We begin with an 84-residue minibinder, set against a bacterial YgiT-type zinc finger domain-containing protein. Every structure and outcome here is computed rather than measured.

The target: MTDQEQCAFCGNTHLTAKTTRYLHQAQGEMLIVEHVPCIECDFCGEQYFDVQVLKQIEADHQAINEHRKQPARFVKVAVDEFRAA

The starting design: GKNHFYIPIPPSRLRGMSAEAALIITEAMQKVAVKIDEDMSVEEVERILDEQLREVRDRLSPDDLAVLEMDFDAVLKEYRKYLQ

Modelled complex:
């Protein structure tokens, strides 16, 4: 349920509960978490997350990094440098 | 009351900045989020935010730092609403 009364950035009152892909970073490591619940402002698109959900994600990431939990899968991510044509 | 404390991560306003700056700001927001407990005073939350600003300010341009400061102001606004 959305408890947000107003977006903190634009003041709009129309916010929608949804799920999103969340990229968590800790200690130079990245974790993609799918289907994370959030509240999104319908006007500006700013996304808000319950701190307890974020604490769970942090704990899960630490467990994965310490090999106490297996992630669902791994992906390879290429990194490139932009060069003007 | 019964409200959950919500925090913006990542802010949509990162789209116009370098990937490095966006990652620094996003990580800063994530670090703050896991340090805030719902029983803290506003002053304790302010201290957490100030410490995080100090940790990253030399790695950000003035314009990018202003974006992070705006995000931290939003965190305080949301926390004050949560305490009511």
């Amino acid at each position: 349920m959305t408890d947000q009364e107003q977006c903190a950035f634009c003041g709009n009152t129309h916010l929608t509960a949804k799920t999103t892909r969340y990229l968590h970073q800790a200690q130079g490591e990245m974790l993609i978490v799918e289907h994370v619940p959030c509240i999104e402002c319908d006007f500006c698109g700013e996304q808000y997350f319950d701190v307890q959900v974020l604490k769970q994600i942090e704990a899960d990431h630490q467990a994965i990094n310490e090999h106490r939990k297996q992630p669902a899968r791994f992906v390879k991510v290429a990194v490139d440098e932009f060069r003007a044509a | 009351g019964k409200n959950h404390f919500y925090i913006p991560i990542p802010p949509s306003r990162l789209r116009g900045m370098s990937a490095e700056a966006a990652l620094i700001i996003t990580e800063a927001m994530q670090k703050v989020a896991v340090k805030i407990d719902e029983d803290m005073s506003v002053e304790e939350v302010e201290r957490i935010l100030d410490e995080q600003l100090r940790e990253v300010r030399d790695r950000l341009s003035p314009d990018d730092l202003a974006v992070l400061e705006m995000d931290f102001d939003a965190v305080l606004k949301e926390y004050r609403k949560y305490l009511q």

The binder lays its first strand alongside a target strand, with Phe5, Ile7 and Ile9 making backbone hydrogen bonds to the target's Val51, Phe49 and Gln47. Its first helix lies across the target's Tyr22 to Gln25 and a helical patch around Leu54 and Lys55. Its third helix covers the target's Phe9. Like charges also meet: the binder's Glu38 and Asp71 sit near the target's Asp50 and Glu46, respectively.

## Mutant 1: Y6H

We first try Y6H, in the binder's strand, and predicted affinity is about unchanged. Tyrosine rests against the target's Ile39, Tyr48, Phe49 and Asp50. Histidine trades Ile39 for Met1 and keeps the rest, so a smaller ring seems to do much the same job. The starting design remains the current lead.

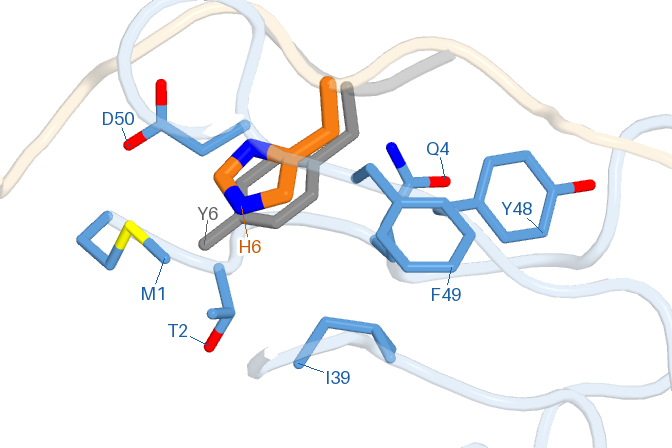
Y6H near the target's Ile39, Tyr48 and Asp50, with the old side chain gray, the new one orange and target residues blue. Dashes in these pictures mark polar contacts in a single prediction; only those that persist from model to model count as bonds in the text.

## Mutant 2: P8V, P10K, E78L

With P8V, P10K and E78L together, the design ranks about the same. In the strand, Val8 keeps proline's contacts with the target's Phe9 and Tyr48 but loses Glu46, which binder position 10 only grazes before and after. In the third helix, Leu78 exchanges a hydrogen bond to the target's Gln4 for packing against Ala8. Gains and losses could be cancelling, and none of these edits is kept.

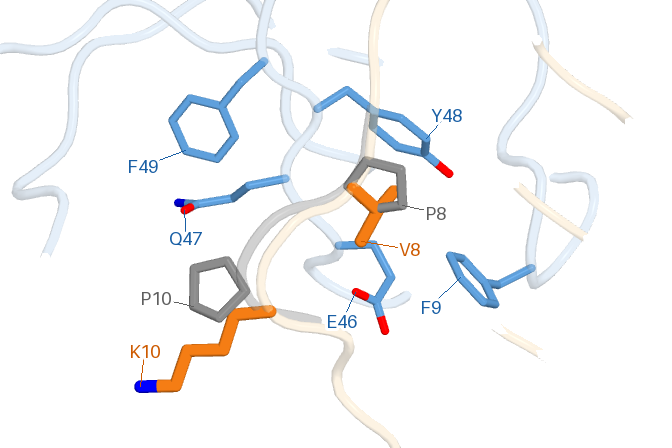
P8V and P10K beside the target's Phe9, Glu46 and Tyr48.

## Mutant 3: I9R

Next is I9R, just past the strand, and computed binding goes up. Isoleucine leans on the target's Tyr22, Phe49 and Leu54. Arginine keeps the Phe49 contact and the backbone pairing, and adds hydrogen bonds to the target's Gln47 and the backbone of Arg21. The site probably suits a long side chain with a stem that packs and a tip that donates hydrogen bonds. This becomes the current lead.

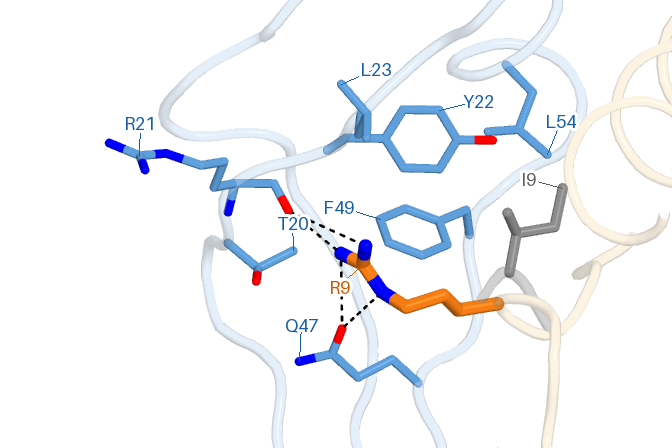
I9R among the target's Arg21, Tyr22, Gln47 and Phe49.

## Mutant 4: F5K, E27S, Y82N

We combine F5K, E27S and Y82N, and predicted affinity falls sharply. The binder can no longer be placed reliably, so we have no new contacts to read. In the current lead, Phe5 pairs with and rests on the target's Val51, while the binder's Glu27 hardly reaches the target and Tyr82 makes no lasting contact. That makes F5K a suspect, though nothing isolates it.

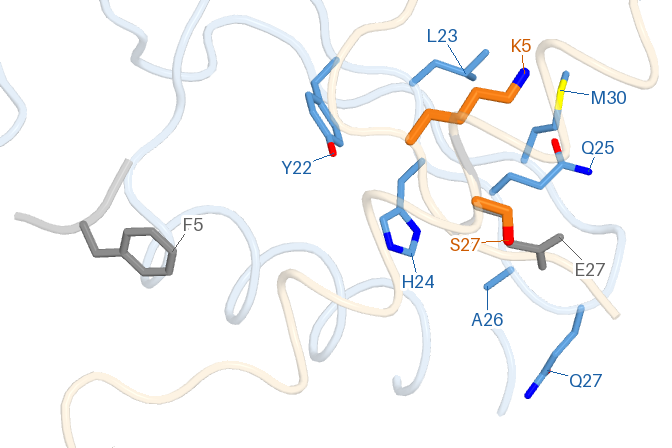
F5K and E27S laid onto the earlier design's pose, with the target's Tyr22 to Gln27.

## Mutant 5: F5L, P8T, I36W

The mutant carrying F5L, P8T and I36W ranks far lower. Again, no dependable bound arrangement emerges. Beforehand, the binder's Phe5 meets the target's Val51, Pro8 lies against the target's Phe9 and Tyr48, and the backbone of Ile36 bonds to the target's Lys55. Altered packing along the strand or a bulky tryptophan in the loop could be responsible.

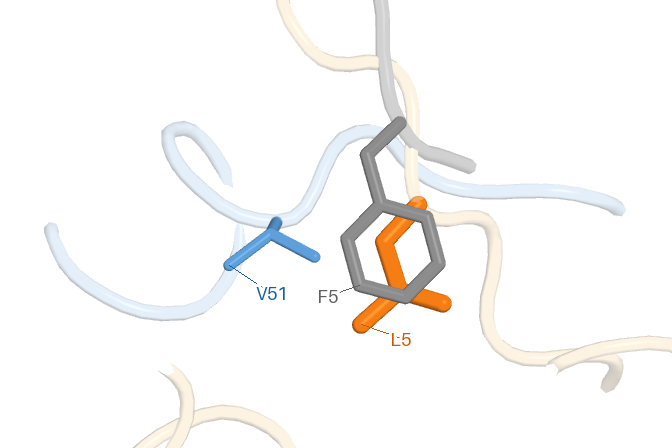
F5L next to the target's Val51.

## Mutant 6: D71R

D71R reverses a charge on the third helix, and predicted affinity rises greatly. Aspartate only brushes the target's Phe9, in a spot where the starting design puts it near the acidic Glu46. Arginine lies against that Phe9 ring and forms a salt bridge with Glu46. Matching charge and added packing likely explain the gain. The current lead now carries I9R and D71R.

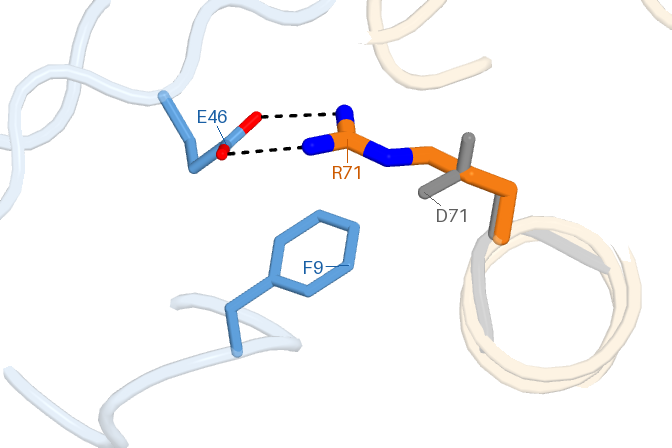
D71R with the target's Phe9 and Glu46.

## Mutant 7: P10N, Q30H, K81R

Now we add P10N, Q30H and K81R, and the design ranks higher. Where the loop's Pro10 scarcely meets the target, Asn10 hydrogen-bonds to the target's Gly45 backbone, uses its own backbone to reach Glu46, and touches Gln47.

On the first helix, His30 gives up glutamine's bonds to the backbone of the target's Leu23 and Gln25 for bonds to Tyr22 and Glu58. Binder position 81 loses its bond to the target's Gln6 backbone. Asn10 and His30 look like the contributors, but we cannot divide the credit. All three edits join the current lead.

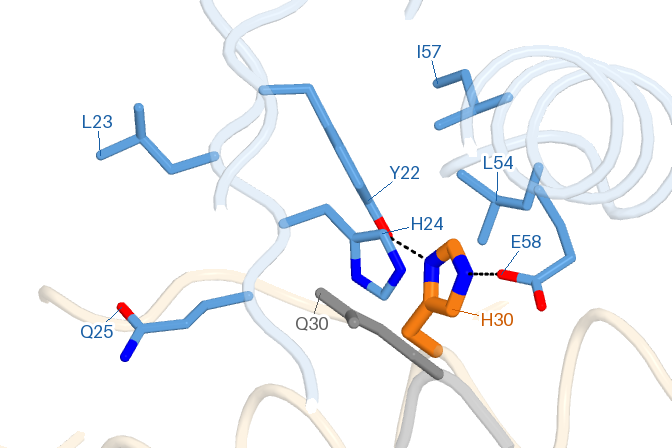
Q30H among the target's Tyr22, His24 and Glu58.

## Mutant 8: R71I

With R71I, computed binding goes down steeply. Isoleucine still contacts the target's Phe9, but it cannot make arginine's salt bridge to Glu46. Hydrophobic packing alone appears to be a poor substitute at this position, so Arg71 stays.

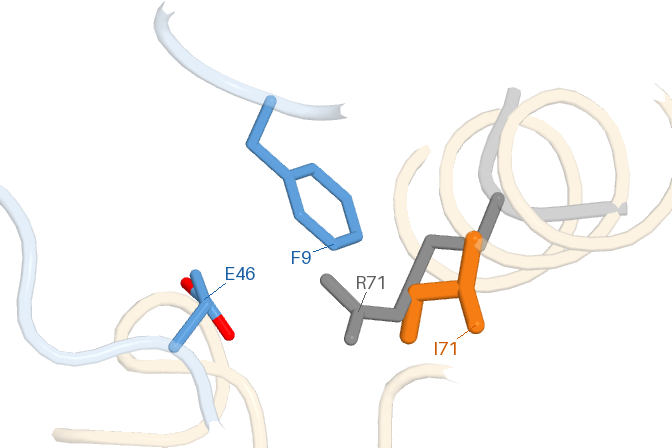
R71I beside the target's Phe9 and Glu46.

## Mutant 9: I36V

I36V shortens a loop side chain by one carbon, and the mutant ranks lower. Both residues bond to the target's Lys55 through their backbone. Farther off, the binder's Glu27 loses its hydrogen bonds to the target's His24 and Gln25, while the binder's Phe5 and Ile7 gain packing. The local contacts do not explain the drop.

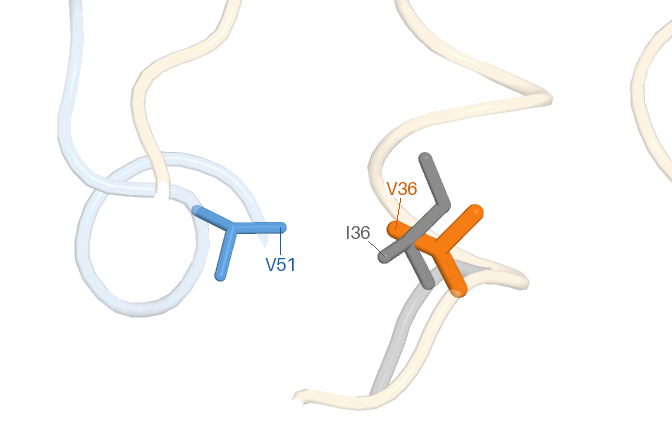
I36V near the target's Val51.

## Mutant 10: R71N

Back on the third helix, R71N makes predicted affinity fall a long way. Asparagine keeps the contact with the target's Phe9, but it is short and neutral, and the salt bridge to Glu46 disappears. A polar and a hydrophobic replacement now fare alike, which points to arginine's charge and reach.

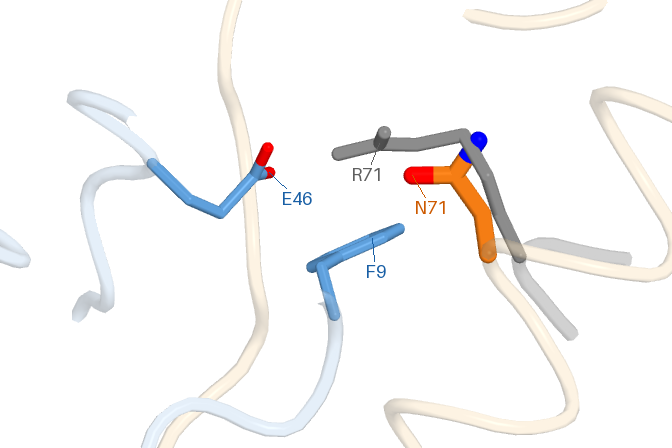
R71N with the target's Phe9 and Glu46.

## Mutant 11: Y6K, L23A, E78N

Taken together, Y6K, L23A and E78N bring computed binding down. Lys6 replaces the strand's aromatic ring and forms salt bridges with the target's Asp3 and Asp50, while the binder's His4 loses its bond to that same Asp50. Ala23 lacks leucine's contact with the target's Gln25, and Asn78 still bonds to the target's Gln4 but leaves Ala8. The new salt bridges apparently fail to cover the losses, and we cannot blame a single edit.

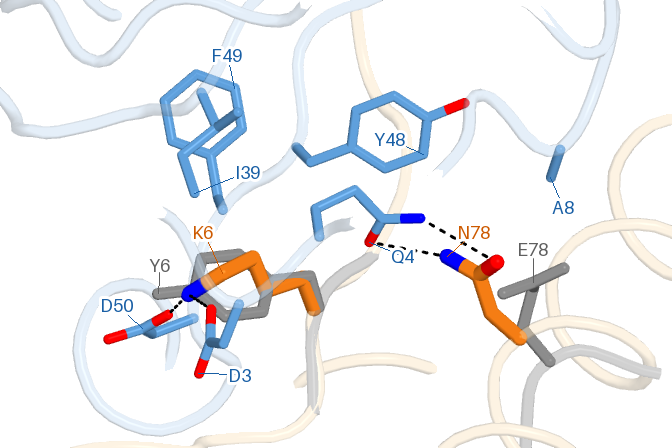
Y6K and E78N near the target's Asp3, Gln4, Ala8 and Asp50.

## Mutant 12: R9I

R9I restores the starting residue, and the design ranks lower. Isoleucine packs with the target's Tyr22, Phe49 and Leu54 and keeps the backbone pairing with Gln47. Gone are the hydrogen bonds that Arg9 makes in the current lead to the target's Tyr22, Glu46 and Leu23 backbone. This supports the idea that polar contacts add something beyond packing here.

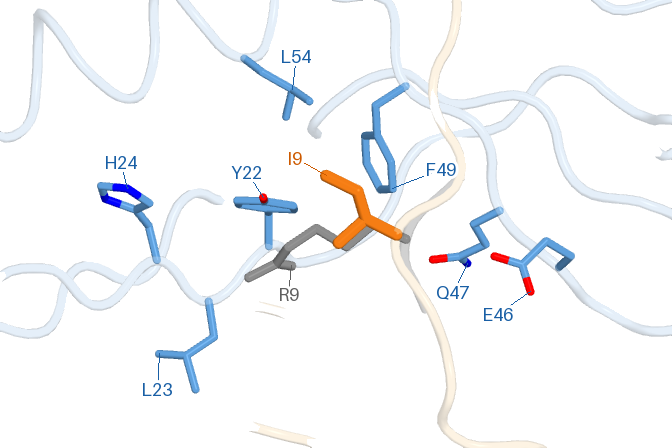
R9I among the target's Tyr22, Leu23, Phe49 and Leu54.

## Mutant 13: F5Y, V34N, I36V

For F5Y, V34N and I36V, predicted affinity falls heavily. Tyr5 and Val36 preserve the backbone bonds of the residues they replace. On the first helix, Val34 nestles against the target's Leu54, Lys55 and Glu58, whereas Asn34 packs only with Glu58, though its backbone still bonds to Lys55. Losing that nonpolar cover plausibly hurts, but I36V already ranks lower alone, so the cost may be shared.

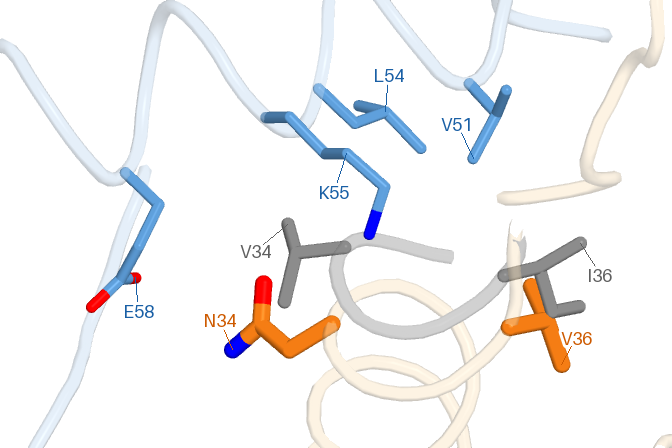
V34N and I36V facing the target's Val51, Leu54, Lys55 and Glu58.

## Mutant 14: H4N

H4N, in the loop before the strand, ranks much lower. Asparagine both touches and hydrogen-bonds to the target's Asp50, just as histidine does, so the contacts at this position offer no explanation. Elsewhere, the binder's Tyr6 lets go of the target's Asp3, and Asn10 loses its bond to the target's Gly45. The effect may be indirect.

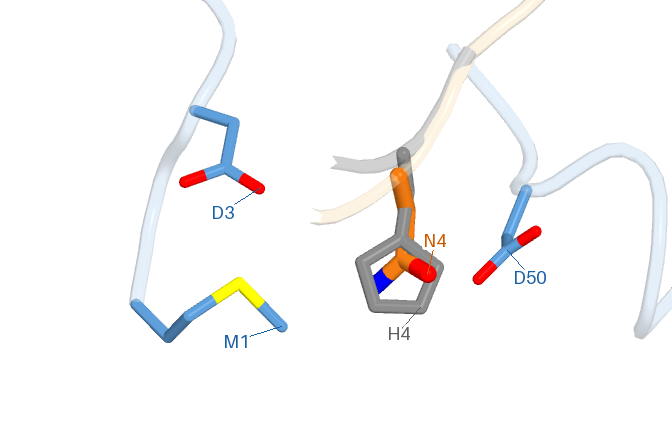
H4N beside the target's Met1, Asp3 and Asp50.

## Mutant 15: I7F, H30E, D37E

When we make I7F, H30E and D37E, computed binding goes down by a wide margin. Phe7 keeps the strand pairing and adds contact with the target's Leu54, and Glu37 retains the salt bridge to the target's Lys55. Glu30 still bonds to the target's Tyr22 but loses histidine's bond to Glu58. Repulsion between the two acids is a reasonable guess, although the other edits may contribute.

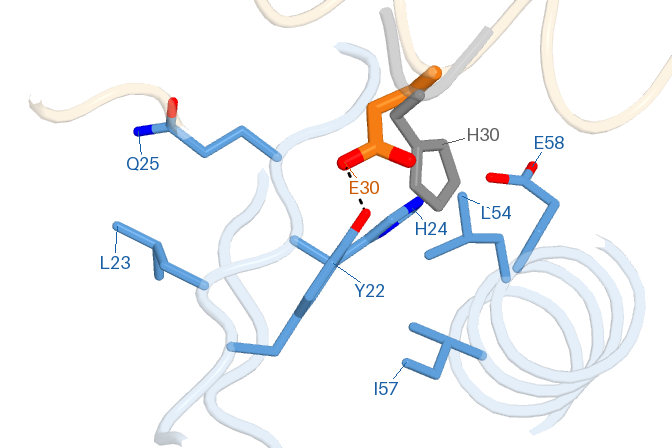
H30E among the target's Tyr22, His24 and Glu58.

## Mutant 16: R9L

We try R9L, and predicted affinity falls. Leucine settles against the target's Tyr22, Phe49 and Leu54, and its backbone still bonds to Glu46 and Gln47. Like isoleucine, it lacks arginine's side-chain bonds to the target's Tyr22 and Leu23 backbone. That shared loss suggests the polar tip is what sets arginine apart.

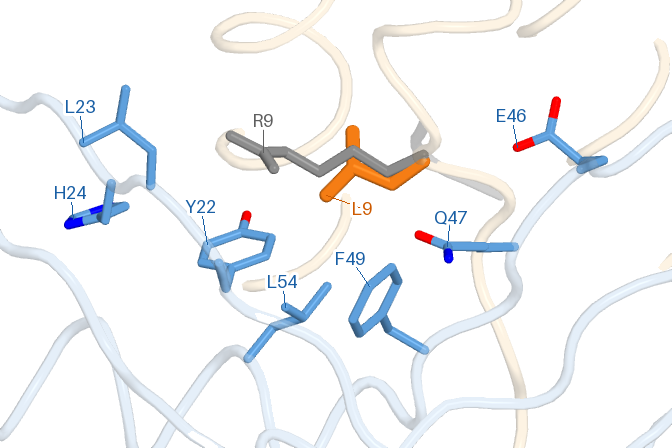
R9L with the target's Tyr22, Leu23, Phe49 and Leu54.

## Mutant 17: P8V

P8V, this time alone, ranks far lower. Proline fits against the target's Phe9, Glu46 and Tyr48, and with valine the binder's placement becomes too uncertain to interpret. Recall that mutant 2 tolerates this edit, alongside two others in the starting design. The value of proline therefore seems to depend on the surrounding sequence.

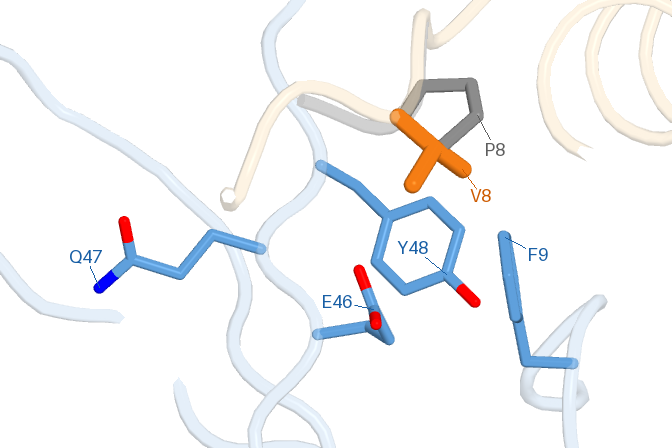
P8V near the target's Phe9, Glu46 and Tyr48.

## What this target wants

The best design overall is mutant 7, carrying I9R, P10N, Q30H, D71R and K81R. It ranks far higher than the start, and its interface is predicted with confidence.

Its sequence: GKNHFYIPRNPSRLRGMSAEAALIITEAMHKVAVKIDEDMSVEEVERILDEQLREVRDRLSPDDLAVLEMRFDAVLKEYRRYLQ

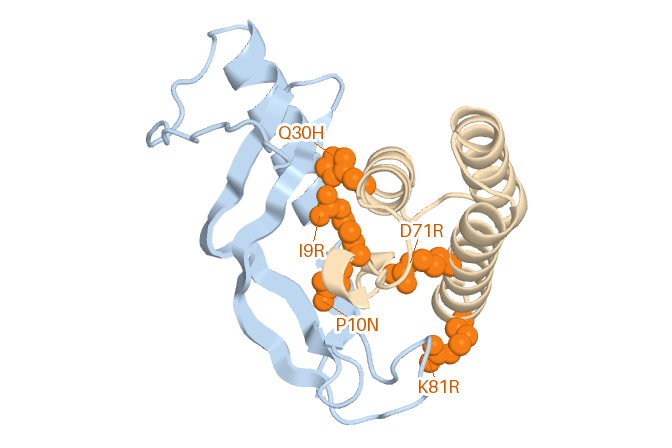
The final complex, with the target pale blue, the binder pale orange and side chains that differ from the start as orange spheres.

The predictions favor a binder strand that pairs with the target's backbone from Gln47 to Val51, supported by two arginines. At binder position 71, a long, positive side chain covers the target's Phe9 and reaches Glu46. At position 9, arginine combines packing on the target's Phe49 with hydrogen bonds around Tyr22. Single edits also support keeping the binder's His4, Pro8 and Ile36 in this design, for less clear reasons.

More tentatively, since the evidence comes from combined edits, the predictions favor hydrogen-bonding side chains at binder positions 10 and 30, phenylalanine at 5 and a nonpolar residue at 34, and they caution against an acid at 30. The clearest things to avoid, for predicted affinity, are an acidic or shorter neutral residue at 71 and a purely hydrophobic one at 9.